# Mutating a nanobody against a bacterial DUF4296 domain-containing protein

The target, a bacterial DUF4296 domain-containing protein: MWQRSALIALCAVLLAACSGSDDRFVETYTDILVVRMSQRDSTDGNRQVQDVLAKHGYSEEAFRREFIERARDPERLRTLLDTARARALRHVELKAKLQQSNRQR

The starting nanobody, numbered sequentially along its chain: EVQLVESGGGLVQPGGSLRLSCAASGGTSSIYVMGWFRQAPGKEREFVAAIDEKGTITAYADSVKGRFTISADNSKNTAYLQMNSLKPEDTAVYYCAKMSYISGVDWGQGTLVTVSS

The two are predicted to dock like this:
Amino acid sequence: MWQRSALIALCAVLLAACSGSDDRFVETYTDILVVRMSQRDSTDGNRQVQDVLAKHGYSEEAFRREFIERARDPERLRTLLDTARARALRHVELKAKLQQSNRQR
Amino acid sequence: EVQLVESGGGLVQPGGSLRLSCAASGGTSSIYVMGWFRQAPGKEREFVAAIDEKGTITAYADSVKGRFTISADNSKNTAYLQMNSLKPEDTAVYYCAKMSYISGVDWGQGTLVTVSS
């Protein structure tokens, strides 16, 4: 018999491989975080976030509504946000390493 | 670094009303949700209501629909929970939460609501 916590953790891993809705949310959120890590100007950052939403097929309202529904379970939401944060950091770190490598002769 | 301060709890008779406030300080985010959760003695914490940062999209637990209204004042970084037609079953510690892509989930310390004759 599966415990709820073990099932949630296993589904999070399997959802990254098997489900589209959590995957799309996490990928979208990851891209938003990359924008926020890169942009200091809130106007330019907000515009780039709108482009990210459109890229993933969200309207702003649809994404906010999905965030609200996931907020009903804050432990699971935290897991998804932590996954997105880890991916965003890796993306930013890889970019920095590639730029450093390109500048060294 | 996000701090949440709840206020407005107290003792009220069945059928009465209370308004809870949750003031957030610290942190910045263009996409976040403010929410209320409650925990009665001996029970798990349960969802009550949530609202987006624009104050336009809401969600409620079935047990409070039609009686509770969540609202937000973005200029004050504050969420409100208007609780009408209160029942003894609403007795709990009410917690505010801010759920954002930067800080994850931040919790307040809670405010006690007691509905009793």

Every structure and every verdict on binding here came from prediction, not measurement.

## Trial 1: Ala59Gln + Ser103Tyr

Against the starting sequence, Ala59Gln + Ser103Tyr was predicted to leave binding about unchanged. In CDR2, Ala59 had only grazed the target's Ile68, Glu69 and Arg72, whereas the longer glutamine lay against Ile68 and hydrogen-bonded to the other two. In CDR3, Tyr103 brushed target Arg85 much as serine had. The added bonds brought no evident net benefit, and neither mutation was kept.

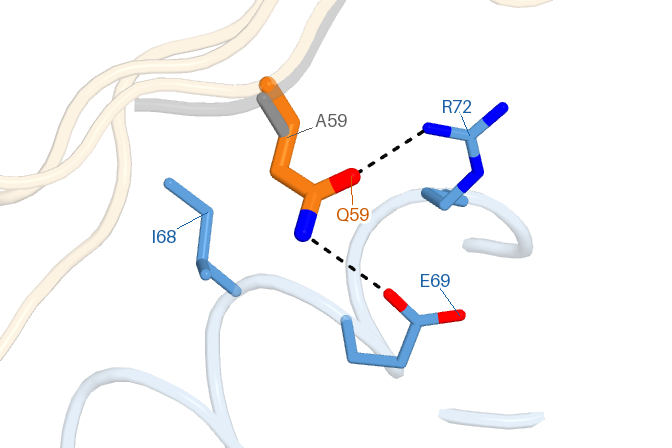
Ala59Gln, with the old side chain in gray, the new one in orange and target Ile68, Glu69 and Arg72 in blue. The close-ups each come from a single predicted structure, whose polar contacts are dashed; some don't hold up in repeat predictions, and the text doesn't count them.

## Trial 2: Ser100Thr + Ser103Asn

Per the model, Ser100Thr + Ser103Asn probably impaired recognition of the target. Ser100's backbone hydrogen bond to target Tyr29 gave way to glancing contact with Tyr29 and Leu81. Asn103 found no stable partner, and the binder's Ile102 lost its backbone bond to target Arg85. A branched threonine may have crowded CDR3, though the pairing left the blame uncertain. Both were dropped.

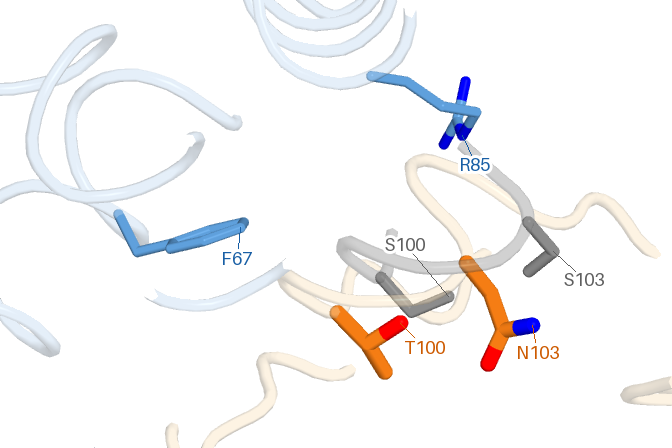
Ser100Thr + Ser103Asn, shown with target Phe67 and Arg85.

## Trial 3: Ser29Phe

In a word, the prediction for Ser29Phe was neutral. This CDR1 serine had made no lasting contact, and the new ring settled against target Arg36. Meanwhile the binder's Tyr101 lost its hydrogen bond to that arginine, and Ile102 its backbone bond to target Arg85. Gain and loss may have cancelled, and the parent sequence stayed.

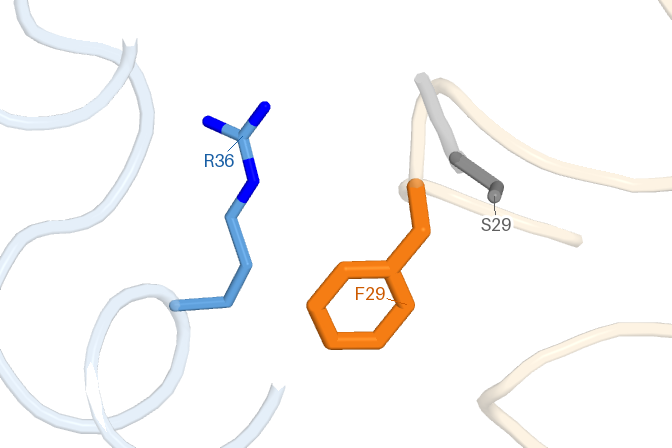
Ser29Phe beside target Arg36.

## Trial 4: Tyr101Trp

Compared with the parent sequence, Tyr101Trp was predicted to bind about equally well. Tryptophan preserved this CDR3 position's packing against target Tyr29, Leu33 and Arg36 and its backbone bond to Tyr29, but gave up the hydrogen bonds to Arg36 and Arg85. That suggested aromatic packing mattered more than the lost bonds. Tyrosine was retained.

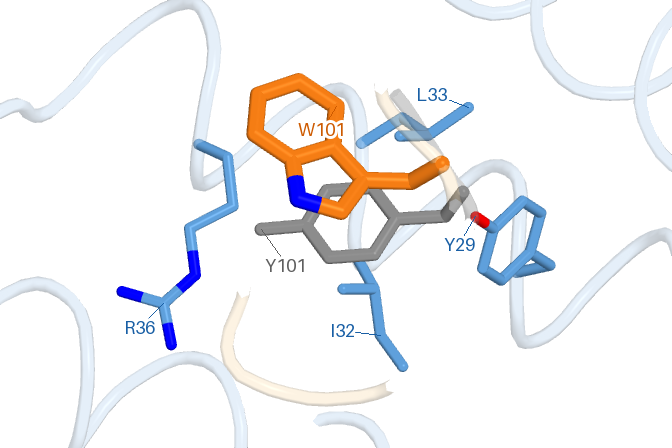
Tyr101Trp among target Tyr29, Ile32, Leu33 and Arg36.

## Trial 5: Ser103Asp + Val105Leu

In the model, Ser103Asp + Val105Leu probably weakened recognition. Asp103 had no steady partner, and Leu105 lay on target Leu81, away from valine's place on Pro74 and Arg78. The rest of CDR3 shifted too: Tyr101 left target Leu33 and Arg36 for Phe63, while the binder's Met99 and Ile102 picked up target Phe67 and Arg36, respectively. This arrangement apparently fitted less well, and the pair was discarded.

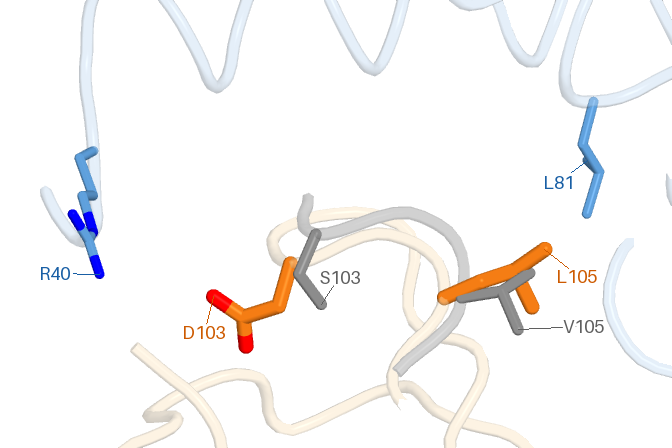
Ser103Asp + Val105Leu with target Arg40 and Leu81, the old binder superposed on the new pose.

## Trial 6: Gly104Glu

The computed verdict on Gly104Glu was, in short, worse. Glycine had sat lightly by target Leu81 and Arg85. Glutamate formed a salt bridge with target Arg78, but the binder's Ser30 lost its hydrogen bond to target Arg36. CDR3 may have depended on glycine's small size or backbone freedom more than it profited from an ion pair, so Gly104 remained.

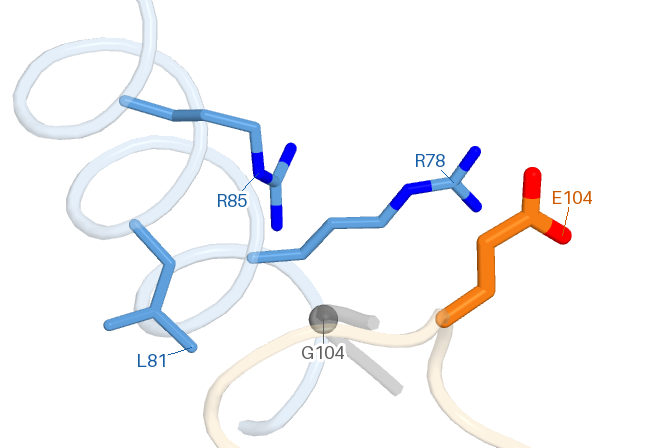
Gly104Glu near target Arg78, Leu81 and Arg85.

## Trial 7: Ser103Asp

Against the parent sequence, Ser103Asp alone was predicted to make a poorer binder. The light contact with target Arg85 vanished and the pose shifted. Binder residues Ser30, Val33 and Tyr101 lost, respectively, a hydrogen bond to target Arg36, packing on Phe67 and a backbone bond to Tyr29. The binder's Ile31 reached target Glu60 and its Asp52 paired with target Arg64, but its Glu44 approached the target's like-charged Glu75. Aspartate was thus unfavorable even without Val105Leu, perhaps indirectly, and was not kept.

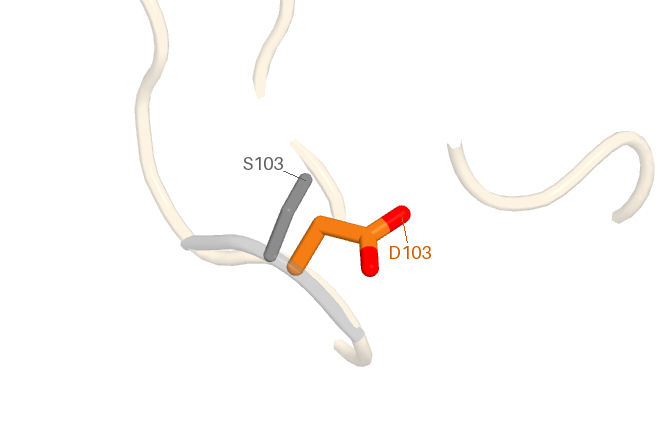
Ser103Asp, with the old binder superposed on the new pose and no target residue near enough to draw.

## Trial 8: Ile31Phe + Ile102Gln

Per the model, Ile31Phe + Ile102Gln probably enhanced recognition. In CDR1, Ile31 had rested on target Phe63 alone. Phenylalanine also reached target Ile32, Val49, Leu53, Glu60 and Arg64, and made a backbone hydrogen bond to Tyr29. Gln102 merely skimmed target Arg85, losing the backbone bond there, and the binder's Tyr101 lost its hydrogen bond to target Arg36.

The likeliest reading was that the larger ring filled a mostly hydrophobic recess between helices, although neither mutation was tested alone. The double mutant became the parent sequence.

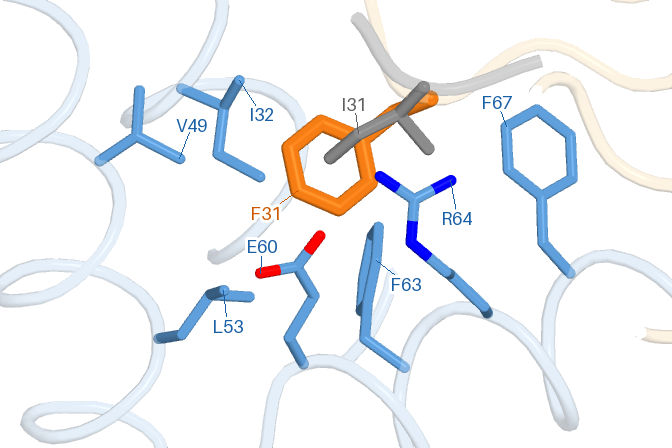
Ile31Phe among target Ile32, Val49, Leu53, Glu60, Phe63, Arg64 and Phe67.

## Trial 9: Glu53Asp

One word summed up the prediction for Glu53Asp: better. This CDR2 glutamate had both leaned on target Arg64 and formed a salt bridge with it. Aspartate kept only the bridge, and the binder's Phe31 lost touch with target Leu53. The contacts did not explain the gain, though a shorter acid may hold the same ion pair at less cost in flexibility. Asp53 was carried forward.

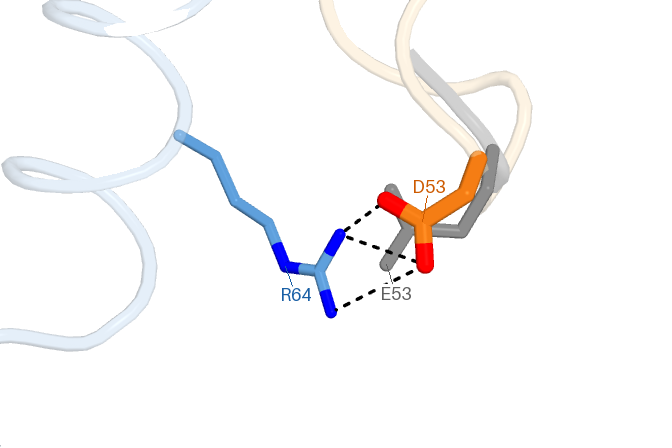
Glu53Asp beside target Arg64.

## Trial 10: Ile51Thr + Ser100Tyr

Relative to the new parent sequence, Ile51Thr + Ser100Tyr was predicted to give a far poorer binder. Before and after, position 51 only grazed target Ile68, and position 100 target Tyr29 and Leu81, so the contacts offered no explanation. Tyrosine may have been too bulky for CDR3, or threonine may have loosened the support beneath CDR2. Both were rejected.

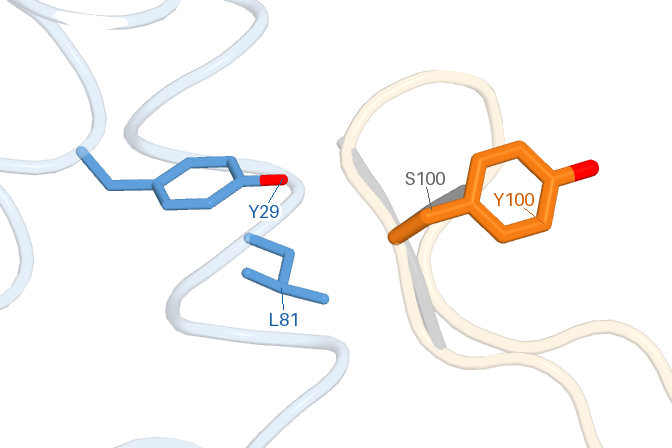
Ser100Tyr with target Tyr29 and Leu81.

## Trial 11: Ile57Asn + Tyr101Phe

As modelled, Ile57Asn + Tyr101Phe probably impaired recognition. Ile57 had spanned target Arg64, Arg65 and Ile68, but the polar asparagine held only Ile68. Phe101 still packed against target Tyr29 and Leu33, without the backbone bond to Tyr29. The binder's Asp52 let go of target Arg64 and Ile68, and Phe31 of target Ile32, although Ala50 gained contact with Ile68. Losing hydrophobic cover in CDR2 was a plausible but unisolated cause. The parent sequence stood.

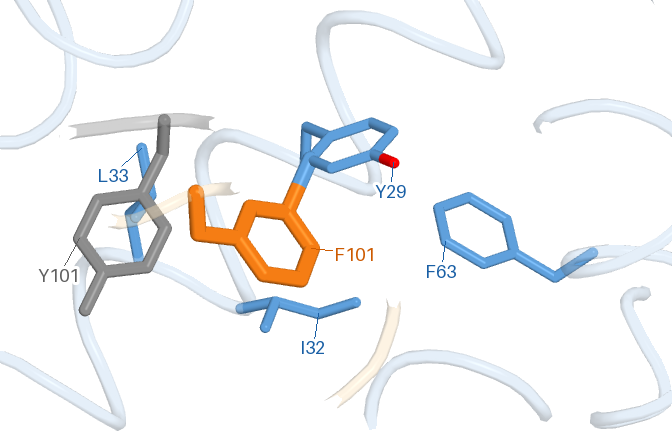
Tyr101Phe among target Tyr29, Ile32, Leu33 and Phe63.

## Trial 12: Tyr101His

In a word, Tyr101His was computed to be neutral. Histidine still lay against target Tyr29 and Leu33, with a backbone hydrogen bond to Arg85 replacing the one to Tyr29, and the binder's Phe31 gained packing on that tyrosine. A smaller ring evidently served as well here, but it was not adopted.

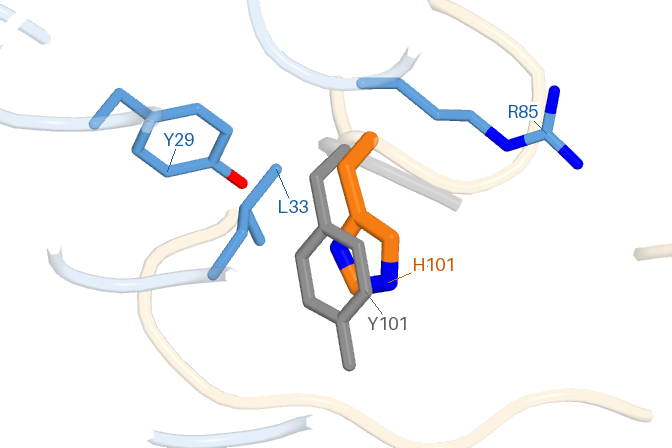
Tyr101His with target Tyr29, Leu33 and Arg85.

## Trial 13: Val105Tyr

Against the parent sequence, Val105Tyr was expected to bind less well. Tyrosine rested on target Arg78 just as valine had, so its bulk bought no new partner, and the binder's Asp52 lost its salt bridge to target Arg64. The larger residue may have nudged how the nanobody sat. Valine stayed.

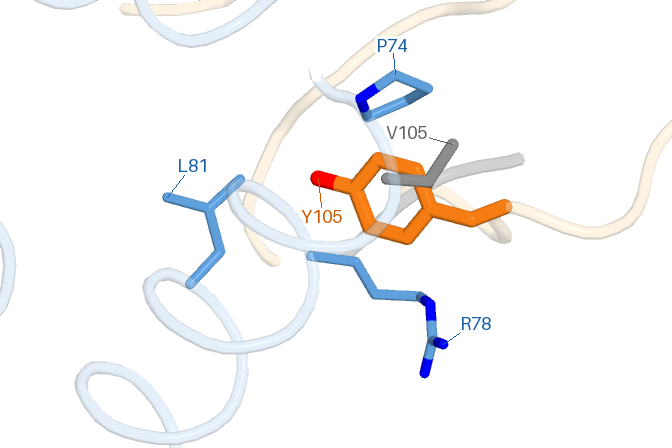
Val105Tyr near target Pro74, Arg78 and Leu81.

## Trial 14: Ser103Ile

According to the model, Ser103Ile probably hurt recognition. Serine had lightly touched target Asp82, whereas isoleucine made no consistent contact. So small a change explained little, though a branched hydrophobe may have been ill suited to this charged edge of the site. The mutation was dropped.

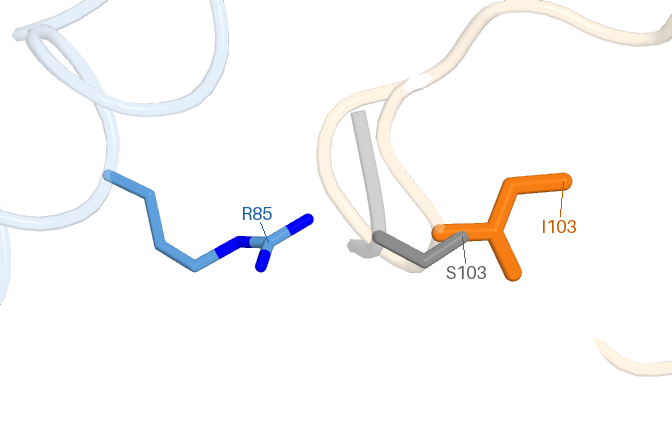
Ser103Ile, shown with target Arg85.

## Trial 15: Ser100His

Put briefly, the prediction for Ser100His was far worse. Serine had brushed target Tyr29 and Leu81, and histidine brushed only Leu81. Farther off, the binder's Phe31 came away from target Arg64 and Asp52 from target Ile68, and Lys54 lost its salt bridge to target Glu60, while Ala50 gained packing on Ile68. This single mutation supported the idea that extra bulk at position 100 disturbed the wider interface. Serine was retained.

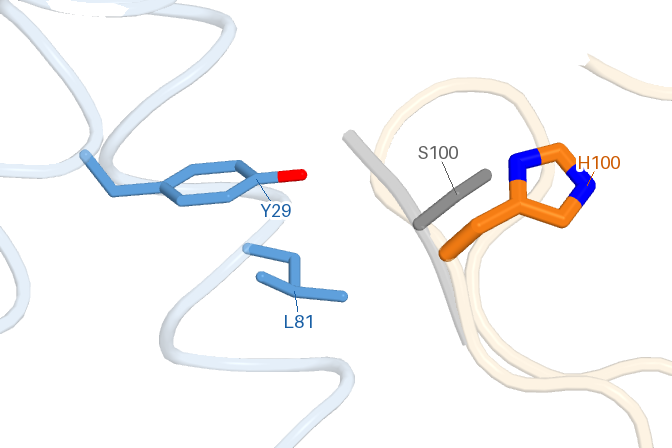
Ser100His with target Tyr29 and Leu81.

## Trial 16: Ser29Phe + Ser103Asn

Against the parent sequence, Ser29Phe + Ser103Asn was predicted to make a better binder. Ser29 had scarcely reached target Asp41, while phenylalanine lay against Arg36, whose flat, charged group suits an aromatic ring. Asn103 extended serine's faint contact with target Asp82 to Arg78 and Arg85.

Ser29Phe alone had been neutral in trial 3, but the hydrogen bonds it cost then had already gone in trial 8, so its packing may now have come free. Asparagine could also have contributed, and both mutations entered the parent sequence.

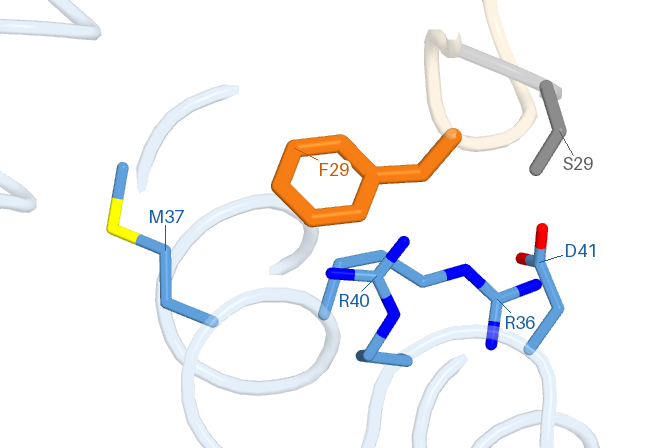
Ser29Phe near target Arg36, Met37, Arg40 and Asp41.

## Trial 17: Tyr101His

Per the model, Tyr101His probably left recognition intact in this updated background. Histidine kept the packing on target Tyr29 and Leu33 and the backbone bond to Tyr29, losing the one to Arg85. Ring packing again seemed to be what counted, and the parent sequence kept its tyrosine.

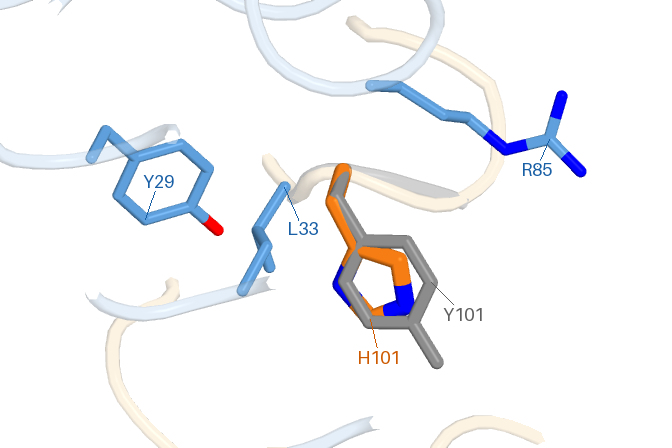
Tyr101His beside target Tyr29, Leu33 and Arg85.

## Ser29Phe + Ile31Phe + Glu53Asp + Ile102Gln + Ser103Asn

The best design overall came from trial 16 and carried these five mutations. It was predicted to bind far better than the starting nanobody, with a confidently modelled interface.

Its sequence: EVQLVESGGGLVQPGGSLRLSCAASGGTFSFYVMGWFRQAPGKEREFVAAIDDKGTITAYADSVKGRFTISADNSKNTAYLQMNSLKPEDTAVYYCAKMSYQNGVDWGQGTLVTVSS

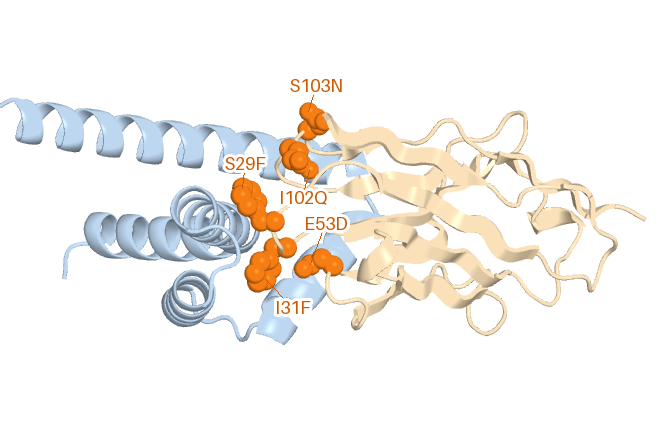
The whole final complex, with the target in pale blue, the binder in pale orange and the mutated side chains as orange spheres.

## What this target wants from a binder

The predictions favored aromatic side chains in CDR1: Phe31 among target Ile32, Val49 and Phe63, and Phe29 against target Arg36, although each was adopted alongside a second mutation. In CDR2 they favored short acids at 52 and 53 around target Arg64, with Asp53 the only gain traced to a single mutation. Lys54 paired with target Glu60, and hydrophobic Ile57 covered the same helix. The untested binder residues Val33, Phe37, Phe47, Met99 and Trp107 supplied further packing from target Phe67 to Leu77.

In CDR3, the predictions favored a ring at 101 against target Tyr29 and Leu33, with tyrosine, tryptophan and histidine about equivalent. Around it they preferred compact residues: serine at 100, glycine at 104 and valine at 105. Position 103 accommodated uncharged side chains with a polar group, but fared worse with aspartate or isoleucine. The clearest thing to avoid was bulk at 100, and a new salt bridge or hydrogen bond was not by itself enough to improve predicted binding.